Side-chain changes in a minibinder against a DUF7704 domain-containing protein

The binder covered a mostly helical surface of its target, a DUF7704 domain-containing protein from Hypocreomycetidae. The middle of this surface was a largely nonpolar strip of valine, leucine, alanine and threonine. Histidine, tyrosine and threonine made one end more polar, while the other end combined small residues, including a cysteine, with a tyrosine. The 89-residue minibinder laid its first helix along this surface.

Target sequence: MLLSPLPSSIPSSSGSVSASIMAQSTIPYCIFGVLEPTLQILGFAVASFTPHYLAHTQTPTTISHTLLPSEKIITYQLGNLFLLIAIFGLSIMNSASDPAVISTYLSALWWGDLGHIGVTAWGMGSQRLLNVREWTLINWTTMSFPIFFFTMRNLYFFGAF

Starting binder sequence: SPDDDLEDEEPTVEILMLLAAIAAIAAVAKHFFDNNDDAQKELDEIGKEYVEVIKEAAELVKDKEFDEGIELAEDLLQELLDVVARAAQ

This is the structural model for those sequences.
């Protein structure tokens, strides 16, 4: 059913929104539209192709490096969530024209960062958390990436860029 | 075996991290040098090479030729950094 055509044109200020995205966008776009989704895709790839490394090097033990079936499925599901979040970030940061949409998205991830840092620190335990010299590559990336993006989100919200 | 999985996965993570670094740097460079036509052409060629490097690295990892996979990714990263350096002059 064709009731009427859409309005023949969007006001030229909509084209100016693209320029406005560029004016706000070099630093926040590179951080949230390139770096963060790329690291999230890396997380998906690590979970998919190196699941034993991801799962077992967070809290090294004397137990075998074999993944239980339950550990494996949870690891793959984590990887899928990394990919999902990367897709949301790429979609929003490359197609959203309204700064309020971008701010709302980054606000949700702000809470996600706190959750990520919190559950990781809890799982590592206080001794491992304080013994940074013993941190594996996975400990470093799992802690430093959300801390970095949490900091960058706060800078964005306070107008630093 | 479980021990072999971890031994194979450690160098695989290195290759994955290099590939991620290449993707991030290339995408940032395309955005930053958007008014530099020569840089855009070189970065587009990097993108074409990147697709081939992913395919080759996947085969090298499958064949457990990890040092070759690392070298392949490192070579592309260096080529990308050279493109960025020329564009920044």
């Amino acid at each position: 059913m064709l009731l009427s055509p859409l309005p023949s044109s969007i006001p030229s200020s909509s084209g100016s929104v693209s320029a406005s995205i560029m004016a706000q966008s070099t630093i926040p776009y590179c951080i949230f539209g390139v770096l963060e989704p790329t690291l999230q895709i890396l997380g998906f790839a690590v979970a998919s192709f190196t699941p034993h490394y991801l799962a077992h090097t967070q809290t090294p033990t004397t137990i075998s490096h074999t993944l239980l079936p339950s550990e494996k499925i949870i690891t793959y599901q984590l990887g899928n969530l990394f990919l999902l979040i990367a897709i949301f970030g790429l979609s929003i940061m490359n197609s959203a024209s309204d700064p309020a949409v971008i701010s709302t998205y980054l606000s949700a991830l702000w809470w996600g960062d706190l959750g990520h840092i919190g559950v990781t620190a809890w799982g590592m335990g206080s001794q491992r958390l304080l013994n940074v010299r013993e941190w594996t590559l996975i400990n470093w990336t799992t802690m430093s990436f959300p801390i970095f993006f949490f900091t960058m989100r706060n800078l964005y919200f306070f107008g630093a860029f | 075996s479980p021990d072999d999985d971890l031994e194979d996965e450690e160098p695989t993570v290195e290759i994955l991290m290099l590939l991620a670094a290449i993707a991030a740097i290339a995408a940032v460079a395309k955005h930053f040098f958007d008014n530099n036509d020569d840089a855009q052409k070189e970065l587009d060629e990097i993108g074409k090479e990147y697709v081939e490097v992913i395919k080759e690295a996947a085969e090298l990892v499958k064949d457990k030729e990890f040092d070759e996979g690392i070298e392949l990714a490192e070579d592309l990263l260096q080529e990308l950094l050279d493109v960025v350096a020329r564009a920044a002059q």

All structures and binding outcomes described here were predicted computationally, and none was measured in an experiment. Each variant was compared with its parent sequence, meaning the best design up to that point, and only changes that improved on the parent were carried forward.

The first change, D5Q, replaced binder Asp5, which rested against target His52. Predicted binding showed essentially no change from the parent sequence. Gln5 kept the contact and added a hydrogen bond to His52, but that bond apparently offered little net benefit at the edge of the interface.

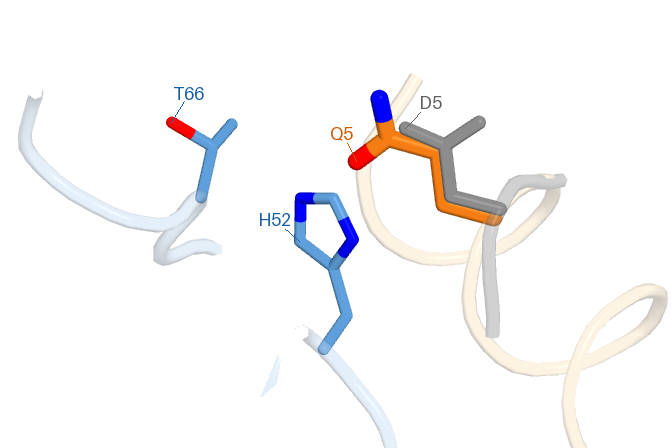
Close-up of D5Q near target His52 and Thr66, with the old side chain in gray, the new one in orange and target residues in blue. Throughout, dashed lines are the polar contacts of just the one model drawn; only those that persist from model to model count as bonds in the text.

T12S removed a methyl group from binder Thr12, which lay against target Thr50. With this change, the binder was expected to bind far less tightly. It could no longer be placed reliably on the target. Because serine retains the hydroxyl, the result suggested that the methyl group or the branched shape of threonine mattered for the fit against Thr50.

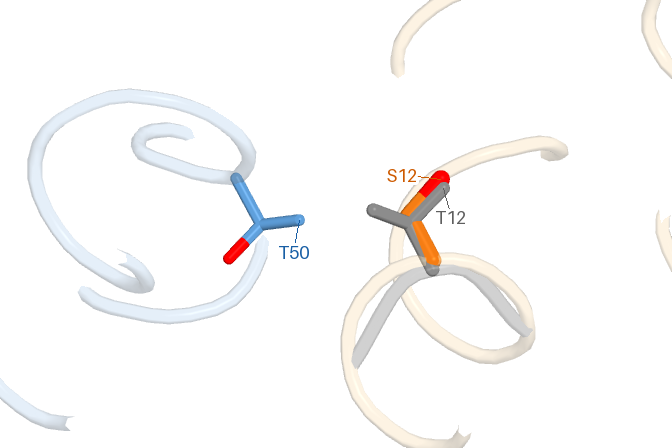
T12S beside target Thr50, with the variant superimposed on the parent's pose.

L6Y+A20L enlarged binder Leu6, which touched target His52, Tyr53 and His65, and binder Ala20, which touched target Leu42. Once both changes were introduced, the design became a much weaker binder in the prediction, with no dependable bound arrangement. Either larger side chain may have held the helix away from the surface, but their effects could not be separated.

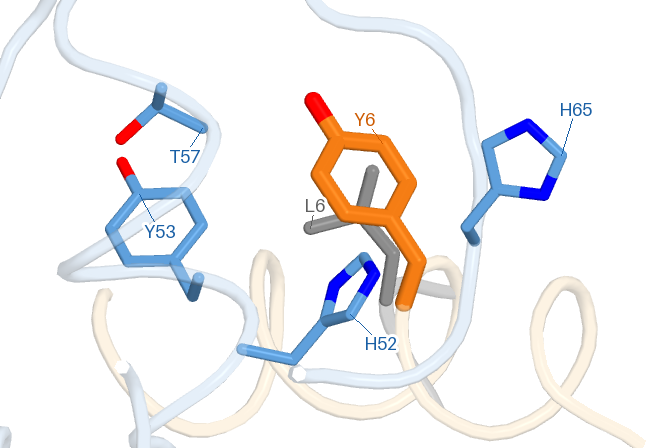
L6Y among target His52, Tyr53, Thr57 and His65.

E9I+A20S altered binder Glu9 along with Ala20, the neighbor of target Leu42. Glu9 lay against target Thr50, His52 and Tyr53, and formed hydrogen bonds with the His52 side chain and the backbone of His52 and Tyr53. The variant's predicted affinity decreased sharply, and its position on the target was uncertain. An isoleucine side chain cannot form these hydrogen bonds, a plausible cause, although a polar serine facing Leu42 may also have contributed.

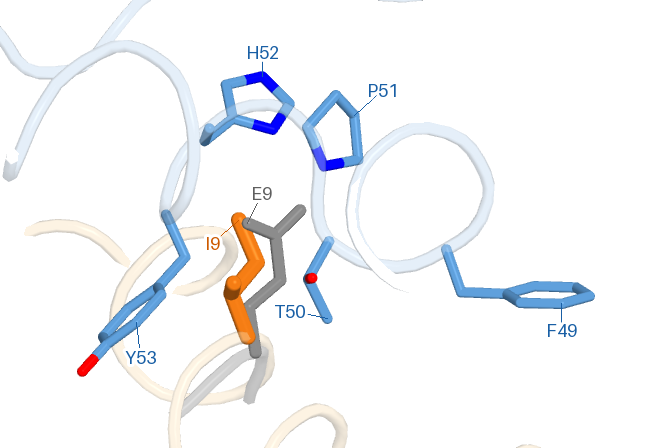
E9I overlaid on the parent's pose, near target Thr50, His52 and Tyr53.

E9P changed only binder Glu9, the hydrogen-bonding partner of target His52 and Tyr53. The computed result was a large regression from the parent sequence, and no well-defined complex emerged. Proline lacks the carboxylate and also tends to distort helices, so the loss could have reflected both missing bonds and an altered backbone.

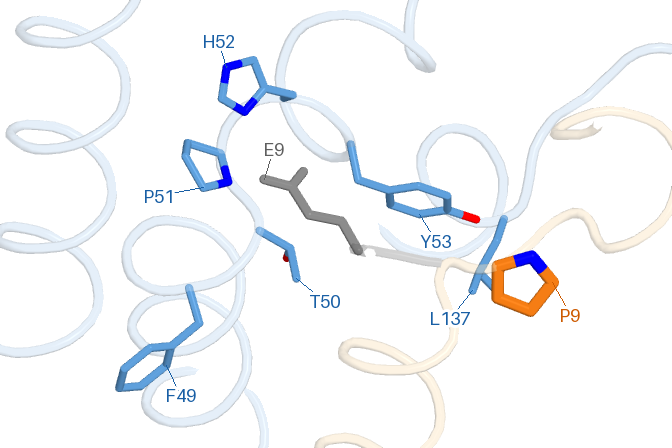
E9P placed on the parent's pose, with target Phe49 through Tyr53 and Leu137.

E9S+E10V replaced the same glutamate and the adjacent binder Glu10, which leaned on target Tyr53. With this pair, the binder was expected to bind much less tightly, and its contacts could not be assigned with confidence. Serine can form hydrogen bonds, but it was probably too short to reach the partners of Glu9. Valine, a relatively poor helix former, may have added to the cost.

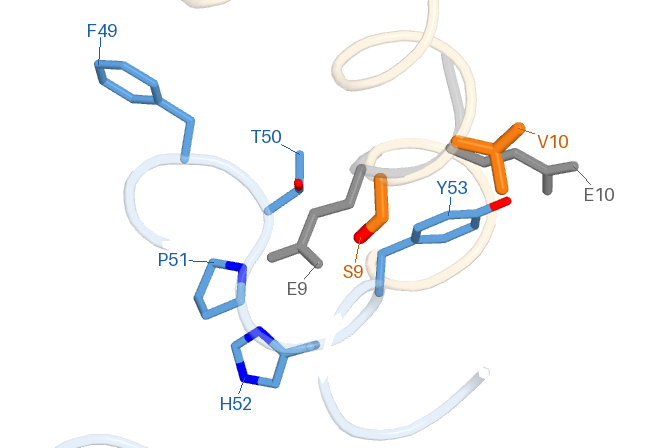
E9S+E10V superimposed on the parent's pose, beside target Phe49 through Tyr53.

E9Y put an aromatic side chain where binder Glu9 had met target Thr50, His52 and Tyr53. Once it was introduced, modelled binding became far weaker, with no trustworthy placement of the binder. Tyrosine offers both length and a hydroxyl, so the site appeared to need something more specific, most likely a carboxylate able to accept hydrogen bonds from the target backbone.

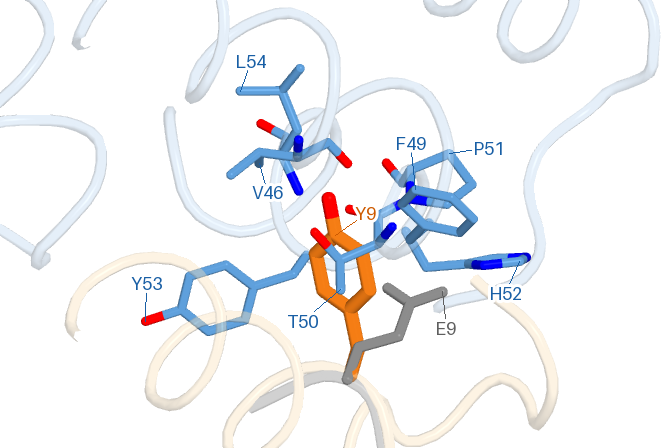
E9Y laid over the parent's pose, among target residues including Thr50, His52 and Tyr53.

F32I changed binder Phe32, which sat at the far end of the helix without a consistent target contact. The variant's predicted affinity increased, and it became the parent sequence. Ile32 only grazed target Thr26, while distant binder Asp5 gained a hydrogen bond to target His52. These small differences did not clearly explain the improvement.

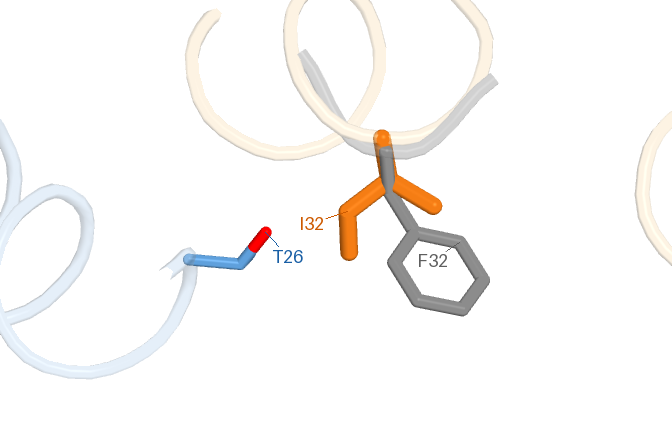
F32I next to target Thr26.

V13Q replaced binder Val13, which nestled against target Thr50 and Tyr53. The prediction was a severe regression from the parent sequence, leaving the bound arrangement unresolved. Glutamine is longer and more polar than valine, and it may have crowded this spot or buried an amide without a suitable partner.

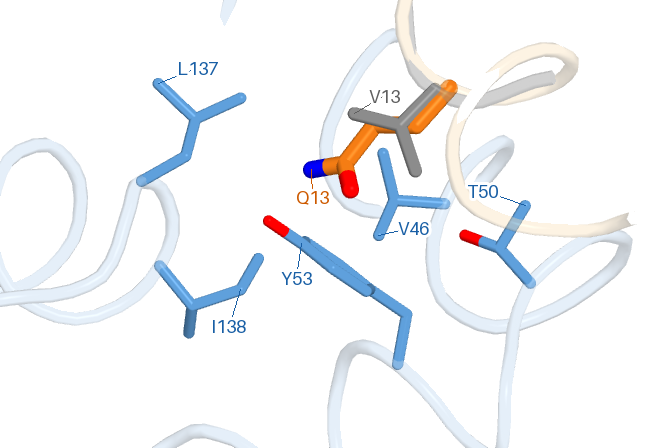
V13Q with target Val46, Thr50, Tyr53, Leu137 and Ile138.

L6D+H31R changed both ends of the helix. In the parent, binder Leu6 touched target His52 and Tyr53, and binder His31 touched target Thr26 and Tyr29. With these changes, the binder was expected to bind less tightly. Arg31 kept both neighbors, hydrogen-bonded to Thr26 and reached target Cys30, whereas Asp6 only brushed target His52, His56 and Ser64. Binder Pro2 also lost its contact with target His65, and binder Asp5 lost its hold on His52. This pattern pointed to the removal of leucine as the likelier cause, though neither change was tested alone.

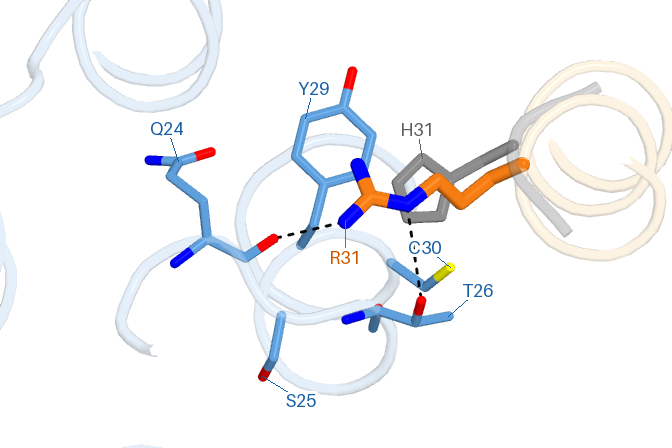
H31R near target Gln24, Ser25, Thr26, Tyr29 and Cys30.

V28M lengthened binder Val28, which sat against target Cys30 and Val34. Once it was introduced, the design became a tighter binder in the prediction, and V28M joined F32I in the parent sequence. Met28 had the same neighbors as valine. Nearby, however, binder His31 now touched target Ala23 and hydrogen-bonded to its backbone, and binder Ile32 settled against Cys30. Methionine is flexible and suits a helix better than valine, which may have let this end of the binder seat more fully.

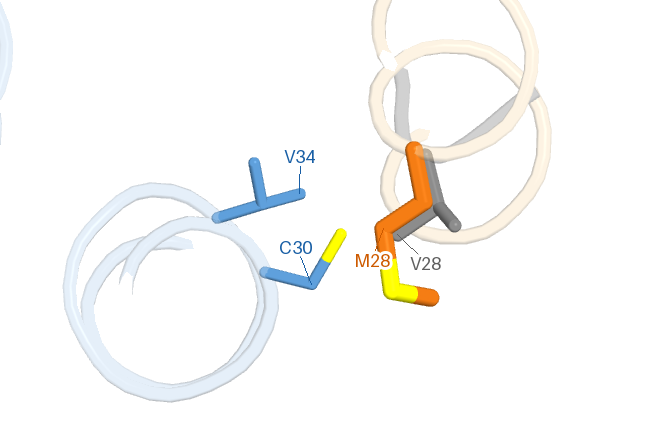
V28M beside target Cys30 and Val34.

A27G+D34R changed binder Ala27, which contacted target Val34, and binder Asp34, a loop residue with no lasting target contact. The variant's computed affinity increased, and both changes were carried forward. Gly27 made only marginal contact with target Val34, as did Arg34 with target Gln24 and Thr26. Binder His31 gained a hydrogen bond to the backbone of target Ser25 and gave up its packing against Thr26. A small repositioning of the helix end or the reversed loop charge might have helped, but neither change could be credited individually.

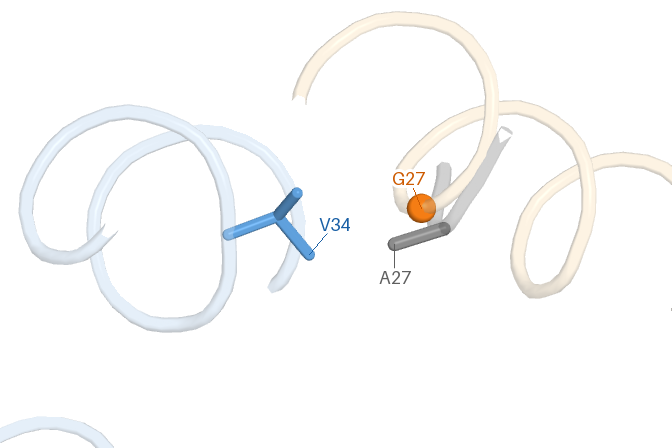
A27G opposite target Val34.

D5E extended binder Asp5, still lying against target His52, by a methylene group. Modelled binding was about level with the parent sequence, which was retained. Glu5 touched His52 and hydrogen-bonded to it, much as glutamine had, again suggesting that this peripheral bond was worth little.

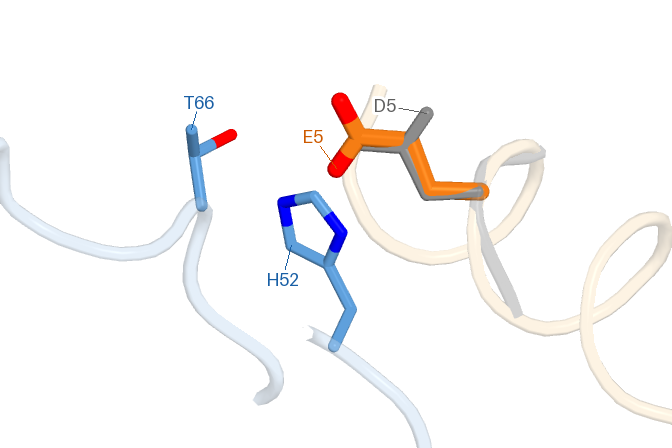
D5E with target His52 and Thr66.

M17A+A24P altered the middle of the helix, where binder Met17 contacted target Leu42 and Leu137, and binder Ala24 contacted target Thr38. With this pair, the binder was expected to bind far less tightly. Ala17 scarcely reached Leu42 and no longer met Leu137, while Pro24 stayed against Thr38. Farther along, binder Met28 lost target Val34, and binder His31 traded its packing and hydrogen bond at target Ala23 for similar contacts with Thr26. Lost nonpolar packing and a proline-induced distortion of the helix were both plausible causes.

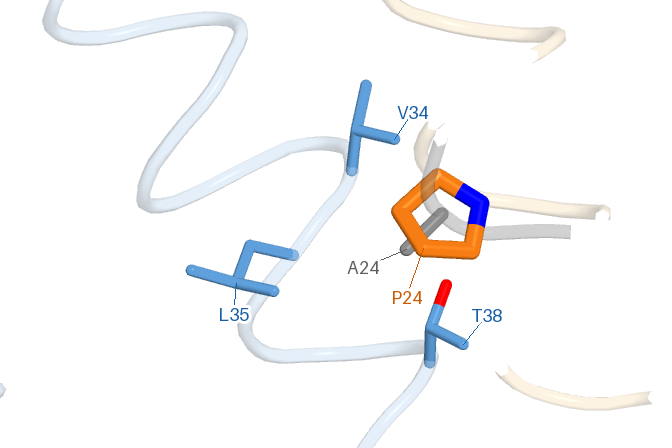
A24P near target Val34, Leu35 and Thr38.

V13A+H31Q shortened binder Val13, next to target Thr50 and Tyr53, and replaced binder His31. That histidine touched target Ala23, Tyr29 and Cys30 and hydrogen-bonded to the backbone of Ala23 and Ser25. The variant's predicted affinity was roughly maintained, so the parent stood. Ala13 kept the neighbors of valine, and Gln31 kept the Ala23 backbone bond while lying against target Thr26, Tyr29 and Cys30. Binder Arg34 gained a hydrogen bond to Thr26, whereas binder Pro2 and Leu6 lost contact with target His65 and His52, respectively. Both replacements seemed to preserve the essential chemistry, although opposing effects could have cancelled.

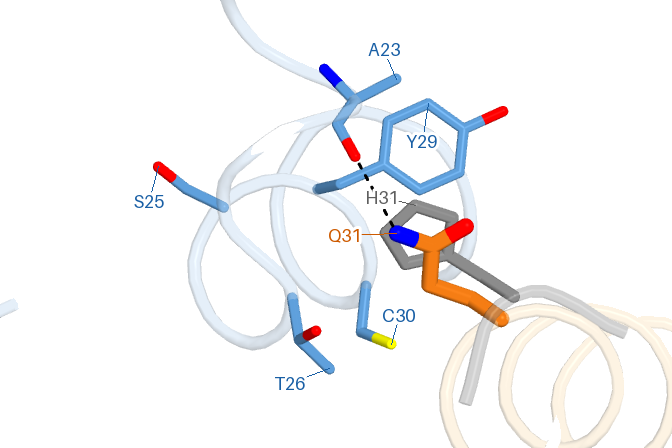
H31Q among target Ala23, Ser25, Thr26, Tyr29 and Cys30.

E10R+L16M replaced binder Glu10, beside target Tyr53, and binder Leu16, which covered target Ala45 and Val46. The prediction showed no appreciable change from the parent sequence, and the pair was not kept. Arg10 lay against Tyr53, hydrogen-bonded to it and reached target Leu137. Met16 added target Phe49 and Thr50 to the contacts of leucine, and binder Glu9 regained packing against Tyr53. The cost of ordering long, flexible side chains may have offset these added contacts.

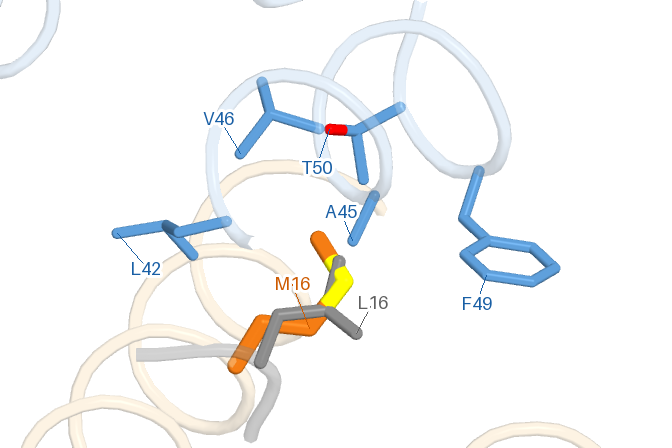
L16M with target Leu42, Ala45, Val46, Phe49 and Thr50.

D5S placed a small, neutral side chain where binder Asp5 touched target His52. Once it was introduced, the design was predicted to be neither a tighter nor a weaker binder, and the parent was retained. Ser5 had no persistent contact with the target, which implied that the contact at this position was dispensable.

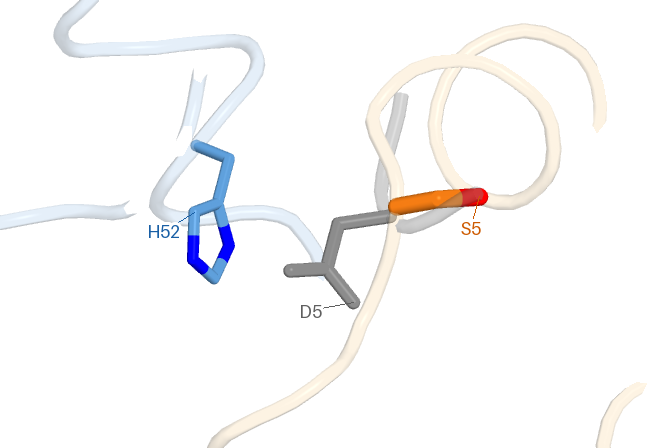
D5S near target His52.

E9R+E10L replaced binder Glu9, with its hydrogen bonds to target His52 and Tyr53, and binder Glu10, which rested on Tyr53. The variant's predicted affinity decreased greatly, and no reliable bound structure was obtained. The arginine side chain donates hydrogen bonds where glutamate accepts them, so it probably could not engage the same backbone groups. This agreed with every other replacement of Glu9, though a contribution from E10L could not be excluded.

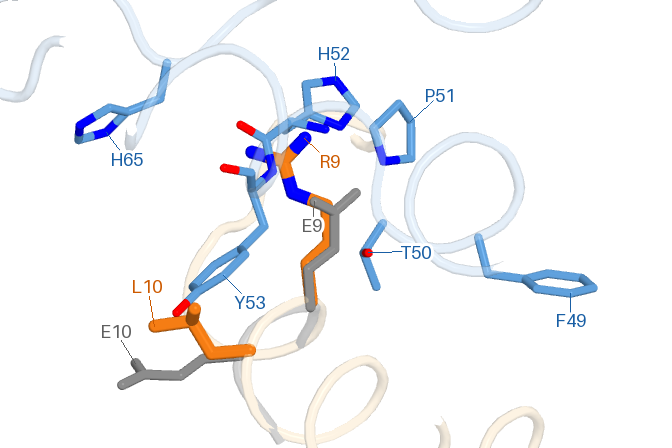
E9R+E10L overlaid on the parent's pose, with target Phe49 through Tyr53 and His65.

The best design in the series was F32I+V28M+A27G+D34R. It was predicted to bind far better than the starting design, and its interface was modelled with confidence.

Final binder sequence: SPDDDLEDEEPTVEILMLLAAIAAIAGMAKHIFRNNDDAQKELDEIGKEYVEVIKEAAELVKDKEFDEGIELAEDLLQELLDVVARAAQ

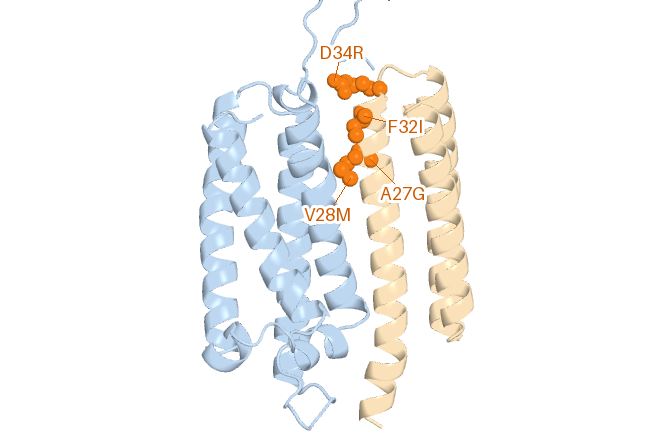
The whole final complex, with the target in pale blue, the binder in pale orange and the side chains that differ from the start as orange spheres.

Overall, the predictions favored a continuous helix with hydrogen bonds to the target backbone near each end and nonpolar packing between them. The clearest preference was for glutamate at binder position 9, facing target His52 and Tyr53, since every variant that replaced it fared far worse. Around it, the predictions favored threonine over serine at binder position 12, a small nonpolar valine or alanine at position 13, and leucine at position 6, although that leucine was changed only in pairs. Across the central strip, they were consistent with leucine or methionine at binder position 16, methionine at 17 and alanine at 20 and 24, again on the evidence of paired changes.

All the predicted gains came from the end of the binder facing target Ala23 through Val34. There the favored binder residues were methionine at 28, isoleucine at 32, and glycine at 27 together with arginine at 34, with histidine or possibly glutamine at 31 bonding to the target backbone. Binder position 5 accepted every replacement tried, and added contacts alone did not ensure better predicted binding. The predictions argued against proline within the helix, glutamine at position 13 and any loss of the Glu9 carboxylate. More tentatively, they also disfavored added bulk at binder positions 6 and 20, aspartate at 6 and a shortened side chain at 17.